# Designing a minibinder against a bacterial restriction endonuclease

The target was a bacterial restriction endonuclease: MDKDLQTTLATILSQYQNSFINKVYVDENEDYDILMNVFSLTPDMKRENRQYWGRELGMCWQLIVTRICQYTCDNFQPALKIDNDEPCDLIVGQYAIDTKYRIGSGDSGTLKKFRYYGNLLSNRGYIPTLLILRNDNLPAAIQACISGRWNILTGTASLDFIQQISGFDIKFFLESNAGKYAVRSNT

The starting design was a 92-residue minibinder: MTMEELKAKMNELMQRLSNAMIKYDPDSKEQKAARRQFFEDLAKAIEGFADGDPKIKKLYEMVQEFLATDDEDIDPDKLADLLQLAEAIVAQ

Modelled complex:
């Protein structure tokens, strides 16, 4: 009896051992981006805690975009709220803008939200516009955004769009500040 | 090819598809062609692993269904399901 439980538990531990040994981090590449360069944040440092850095870089990106548009765009409006939902982060004229650092794996509920919010914004006469800093995005969430009629802009295209609507050269600003806010003393 | 090499190949194919989905307009000839190429390449990559892994077998069967479906008839929700399964396989 104890042998059967021990065998079951050993099987569980073996399955997870194999999963951990064979873990391949292929859903996010190791390339630097313009925000990582500002902070001298290396791919190795990001790998130490992907969830933390992904969340913080995402919030940083959202704040930067929002503040640029808030200070430069006469037609700026804060996030549109419907009940307890925020389908986008900000509005500039006809553009309903949402910001992401990177779109990776998501569950079915998250994908349905992308589709639902984009169609909601479109039906209200907005152009749903998704500004993604990274270029290494996964296709299930991208498909959901396409189904939601999101205008999807990544990497340099997202930076160019911000300059187009705001007149502020965000790319030049961030490049000029490369290394100025280093979070650690070396690589 | 090892399972690790398969996952790397699958990620490369998924990244290529994501880039094409962003680059080309919805329902364009170019986006449809990129999607068709993705199904073909994915089926080739995973075929040898399908007998040994239930999730890969399911993925293979889904890909074969799409290969037999006209581009105009592809259900976006079923496509998202396929992509979620492929992403889950790579992530484990």
């Amino acid at each position: 009896m104890d042998k059967d439980l021990q065998t079951t538990l050993a099987t569980i531990l073996s399955q997870y051992q194999n999963s951990f040994i064979n873990k391949v981090y292929v859903d996010e590449n190791e390339d630097y981006d313009i925000l990582m360069n500002v902070f001298s944040l290396t791919p190795d440092m990001k790998r130490e805690n992907r969830q933390y850095w992904g969340r913080e870089l995402g919030m940083c990106w959202q704040l930067i975009v929002t503040r640029i548009c808030q200070y430069t765009c006469d037609n700026f409006q804060p996030a549109l709220k419907i009940d307890n939902d925020e389908p986008c982060d900000l509005i500039v004229g006809q553009y309903a803008i949402d910001t992401k650092y990177r779109i990776g794996s998501g569950d079915s509920g998250t994908l349905k939200k992308f589709r639902y919010y984009g169609n909601l914004l479109s039906n209200r006469g907005y152009i749903p516009t998704l500004l993604i800093l990274r270029n290494d995005n996964l296709p299930a969430a991208i498909q959901a955004c396409i189904s939601g009629r999101w205008n999807i802009l990544t990497g340099t295209a997202s930076l160019d769009f911000i300059q187009q609507i705001s007149g502020f050269d965000i790319k030049f600003f961030l490049e000029s500040n490369a290394g100025k806010y280093a979070v650690r003393s070396n690589t | 090819m090892t399972m690790e090499e398969l996952k790397a190949k699958m990620n490369e194919l998924m990244q290529r598809l994501s880039n094409a989905m962003i680059k080309y307009d919805p329902d364009s000839k170019e986006q449809k062609a990129a999607r068709r190429q993705f199904f073909e390449d994915l089926a080739k990559a995973i075929e040898g692993f399908a007998d040994g892994d239930p999730k890969i077998k399911k993925l293979y069967e889904m890909v074969q269904e799409f290969l037999a479906t006209d581009d105009e008839d592809i259900d976006p929700d079923k496509l998202a399901d396929l992509l979620q399964l492929a992403e889950a396989i790579v992530a484990q």

All structures and binding outcomes described here were computed, and none was measured.

## Round 1: N11Y+E87Y+Q92L

The N11Y+E87Y+Q92L variant was predicted to bind far worse than the starting design. In the binder's first helix, N11 had hydrogen-bonded to the backbone of target V26. In its fourth, E87 had rested against target L138 and A140 and hydrogen-bonded to the A140 backbone. The terminal Q92 had only grazed the target. The variant could not be placed reliably, and no single mutation could be blamed.

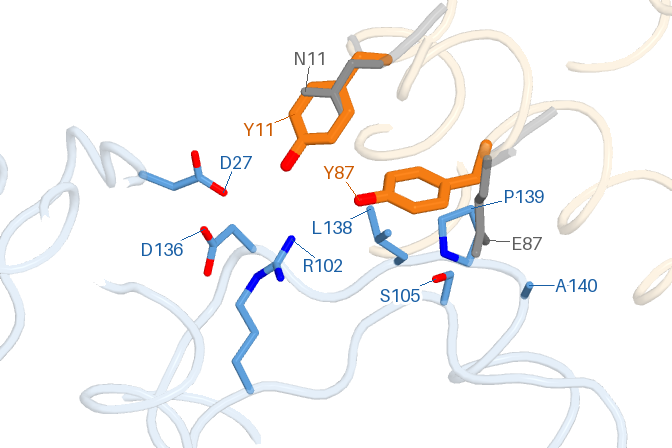
E87Y and N11Y are shown with target residues including D27, L138, P139 and A140, with old side chains gray, new ones orange and the target's residues blue. Dashes in these pictures mark polar contacts in a single prediction; the description keeps to bonds found in a majority of the models.

## Round 2: A45L+A80L

With A45L+A80L, predicted affinity was neither gained nor lost. Binder position 45, in helix 2, made no lasting target contact as either residue. In helix 4, A80 had only brushed target A140, whereas leucine reached both A140 and L111. Binder Q15, S18 and V90 each lost a contact, perhaps offsetting that packing. The starting design was retained.

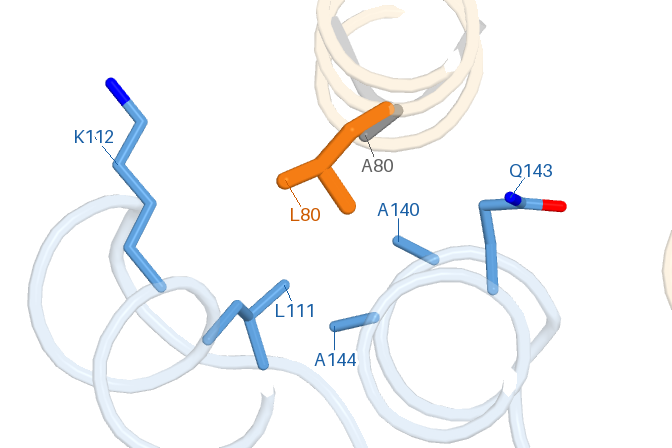
A80L is shown with target L111, K112, A140, Q143 and A144.

## Round 3: I22V

Predicted binding after I22V was better than that of the starting design. This helix 1 residue kept its contact with target I142 and traded target I152 for T154, while binder A91 lost a backbone hydrogen bond to target K23. Valine is branched and hydrophobic like isoleucine but one carbon smaller, so it may have fitted this patch more comfortably. I22V was carried forward.

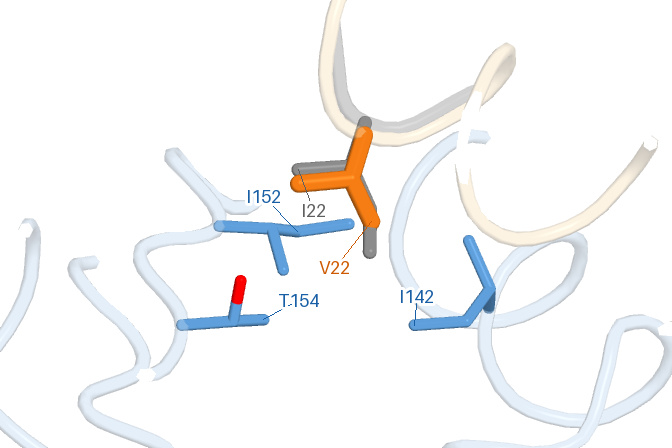
I22V is shown with target I142, I152 and T154.

## Round 4: S18D+E87A

Predicted affinity for S18D+E87A fell far below that of the best design so far. Binder S18, in helix 1, had hydrogen-bonded to the backbone of target N137 and lain against P139. Aspartate added a charge there, while alanine removed the side chain with which binder E87 reached the A140 backbone. No dependable bound arrangement emerged, and either mutation could have been responsible.

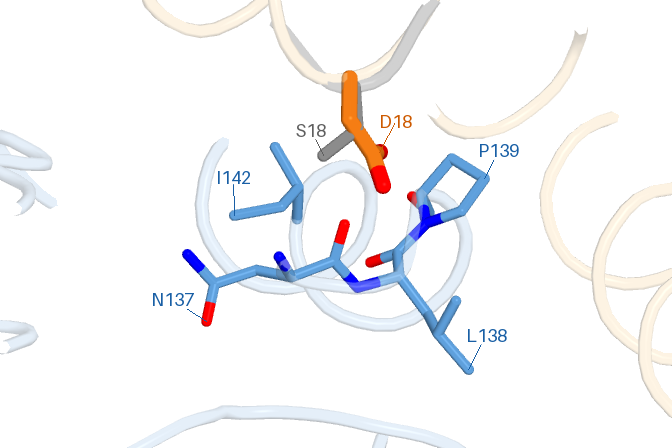
S18D is shown with target N137, L138, P139 and I142, with the variant laid onto the earlier design's pose.

## Round 5: E12V+A80L+Q84M

With E12V+A80L+Q84M applied, binding was expected to strengthen. Binder V12, in helix 1, just reached target E28, where glutamate had made no steady contact. In helix 4, L80 turned a glancing contact with target A140 into real packing. M84 gave up glutamine's hydrogen bond to the target G106 backbone but lay against S108 as well as L111. Binder L83 and E87 also gained contacts, with target Q143 and P139 respectively.

Greater nonpolar coverage plausibly helped, though no mutation was isolated. All three were kept alongside I22V.

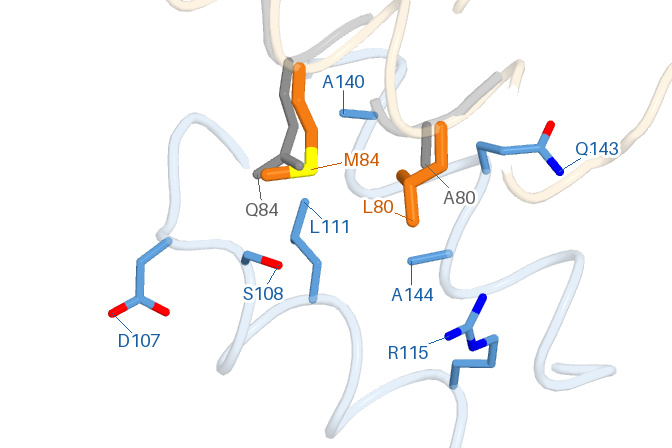
Q84M and A80L are shown with target residues including S108, L111, A140 and A144.

## Round 6: E87F

The E87F variant was predicted to bind far worse than the best design so far. Binder E87 had lain along target L138, P139 and A140 while hydrogen-bonding to the A140 backbone, and with phenylalanine no credible complex was found. A backbone amide at the start of a helix often needs an acceptor, which a carboxylate supplies and a phenyl ring does not. Variants containing tyrosine or alanine here had also lost their placement, suggesting that glutamate's reach and polar tip mattered together.

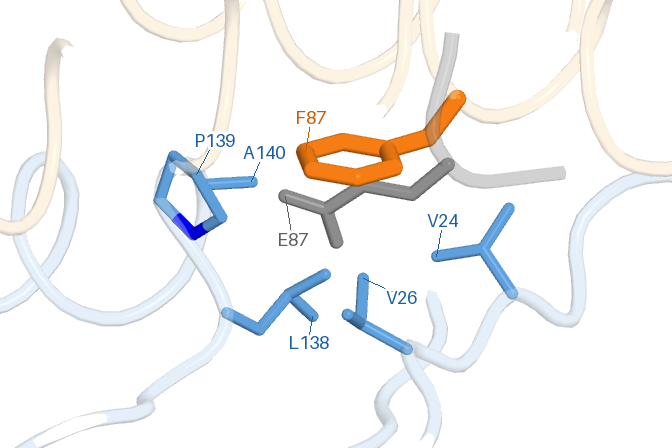
E87F is shown with target V24, V26, L138, P139 and A140.

## Round 7: E47K

E47K brought neither a gain nor a loss in predicted affinity. Binder position 47, in helix 2, had no persistent target contact before or after, which probably explained why reversing its charge mattered so little. The mutation was not kept.

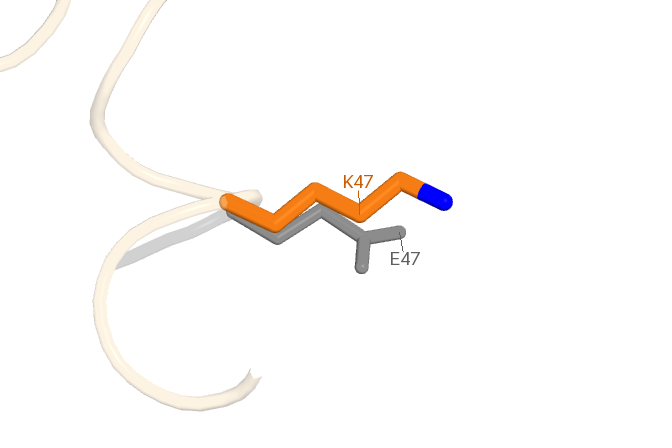
E47K is shown with no target residue close enough to be drawn.

## Round 8: M14Q+M21L

Modelled binding after M14Q+M21L was better than that of the best design so far. Both positions were in the binder's helix 1. Q14 rested on target P139 as methionine had, and L21 kept target I142 and I146 but let go of Q143. Binder R35, in helix 2, now hydrogen-bonded to Q143, while binder P26 eased away from I146.

Leucine may have suited the two isoleucines while leaving Q143 free for a polar partner, but its effect could not be separated from that of M14Q. Both were carried forward.

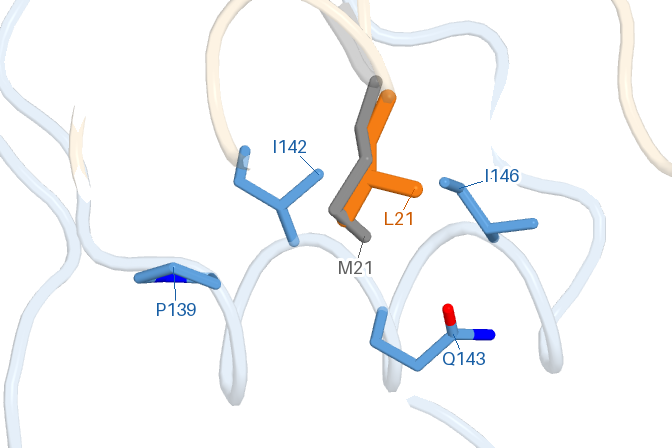
M21L is shown with target P139, I142, Q143 and I146.

## Round 9: S18D

Predicted affinity for S18D alone dropped sharply. Binder D18 kept serine's hydrogen bond to the target N137 backbone and its contact with P139, and added packing against N137. Binder D77 also reached target K112. However, binder Q15 lost both its hydrogen bond to the target N135 backbone and its contact with D136.

A partly buried negative charge near target D136 may have been costly and unsettled Q15. S18D could therefore have accounted for the round 4 result, although that did not show E87A to be harmless.

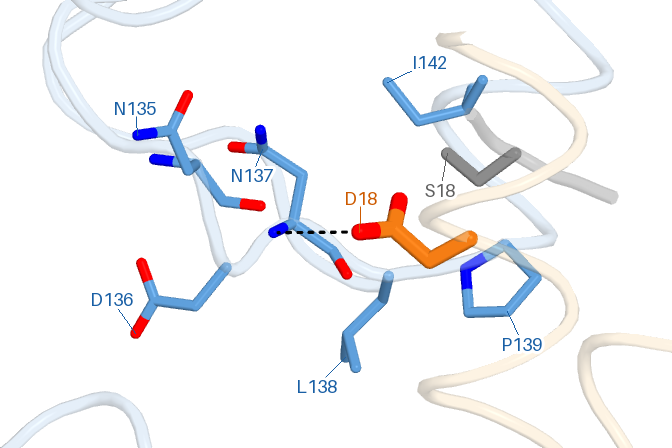
S18D is shown with target residues including N135, D136, N137 and P139.

## Round 10: L83A

With L83A, binding was expected to weaken greatly. From helix 4, binder L83 had covered target P139, A140 and Q143, and the alanine variant could not be positioned with confidence. A lone methyl group probably left a gap over this central, largely nonpolar patch. Leucine stayed.

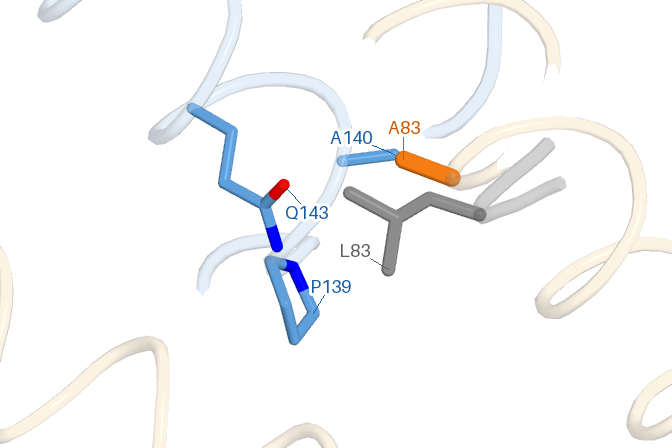
L83A is shown with target P139, A140 and Q143.

## Round 11: L17I+L79I+L83F

The predicted binding of L17I+L79I+L83F was judged equivalent to that of the best design so far. Each binder position kept its target partners: I17 in helix 1 met P139, and in helix 4, I79 met Q143 while F83 covered P139, A140 and Q143. Set beside L83A, this suggested that position 83 needed hydrophobic bulk more than one exact shape. None of these mutations was kept.

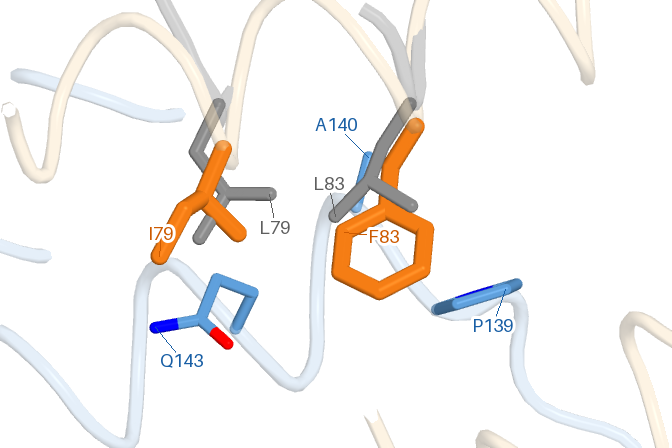
L83F and L79I are shown with target P139, A140 and Q143.

## Round 12: Q15P+R35M+D77F

Q15P+R35M+D77F caused a large loss of predicted affinity. Binder P15 no longer engaged target N135 or D136, and proline also tends to distort a helix. M35 only skimmed target Q143, losing arginine's hydrogen bond. In helix 4, F77 leaned on target R115 but could not form aspartate's salt bridge. Binder S18 and L79 also lost packing. With three polar links removed together, their separate costs remained unknown.

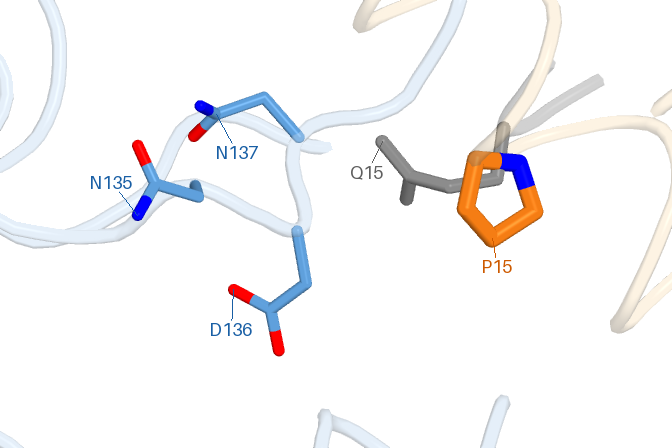
Q15P is shown with target N135, D136 and N137.

## Round 13: L80D+M84E

Computed binding after L80D+M84E was far worse than that of the best design so far. Binder L80, by then resting on target A144, became an aspartate that formed a salt bridge with target R115, but binder D77 lost its own bridge to that arginine. M84 had covered target D107, S108 and L111, whereas E84 retained only L111.

Although binder L21 gained target P139, the variant had essentially swapped one salt bridge for another while shedding packing. Two carboxylates probably suited this surface poorly, especially near the acidic target D107.

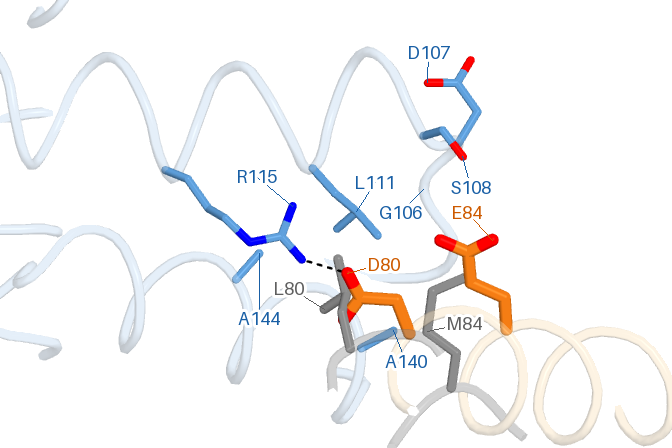
M84E and L80D are shown with target residues including D107, S108, L111, R115 and A144.

## Round 14: L21W+P26Y

Predicted affinity for L21W+P26Y went down. Binder W21 added target P139 and Q143 to leucine's I142 and I146. In the following loop, Y26 lay against target I146 and R149, where proline had scarcely reached I146. Binder D77 and L80 also met target K112.

However, binder R35 lost its hydrogen bond to Q143, and binder S18 slipped off P139. The larger rings may have gained their contacts by displacing better ones.

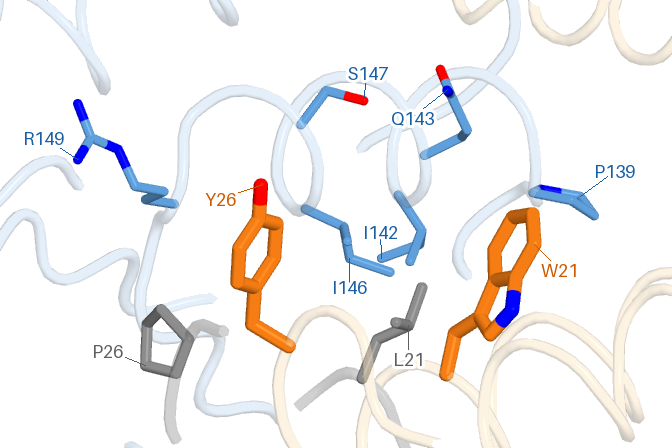
L21W and P26Y are shown with target residues including P139, I142, Q143, I146 and R149.

## Round 15: L21Y

With L21Y, binding was expected to weaken. Binder Y21 kept target I142 and I146 and added packing and a hydrogen bond with Q143, while binder E87 gained a hydrogen bond to target S105. Yet binder V22 lost I142, and S18 again lost P139. As with tryptophan, an aromatic ring here seemed to lift neighbouring residues off the target. Leucine was retained.

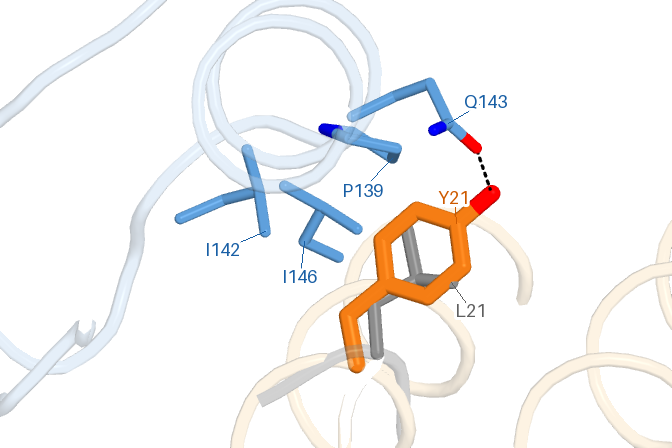
L21Y is shown with target P139, I142, Q143 and I146.

## The final design

The best design overall came from round 8. It carried E12V+M14Q+M21L+I22V+A80L+Q84M and was predicted to bind far better than the starting design, with a confidently modelled interface.

Its sequence was: MTMEELKAKMNVLQQRLSNALVKYDPDSKEQKAARRQFFEDLAKAIEGFADGDPKIKKLYEMVQEFLATDDEDIDPDKLLDLLMLAEAIVAQ

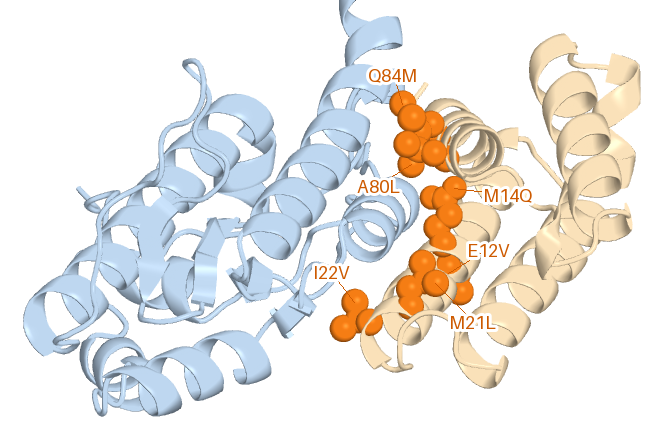
The whole final complex is shown with the target pale blue, the binder pale orange and the side chains that differ from the start as orange spheres.

## What the predictions favored for this target

The interface centered on target N135 to I146, held between binder helices 1 and 4. There the predictions favored glutamate at binder position 87, bonded to the target A140 backbone, and a small, neutral serine at 18, bonded to the N137 backbone. They also favored a large hydrophobic side chain at binder 83, leucine or apparently phenylalanine, over target P139 and A140.

Around target I142 and I146, compact aliphatic side chains fared best: leucine at binder 21 and valine at 22. Nonpolar residues at binder 80 and 84 were preferred against target A144 and L111. Binder Q15, R35 and D77 supplied polar links to target N135, Q143 and R115, though these were only mutated together.

The predictions argued against replacing binder E87, shrinking L83, putting aspartate at 18, placing an acidic pair at 80 and 84, or fitting an aromatic ring at 21. Proline within helix 1 also looked risky. New contacts did not improve predicted binding in rounds where neighbouring residues lost their hold on target P139 or D136.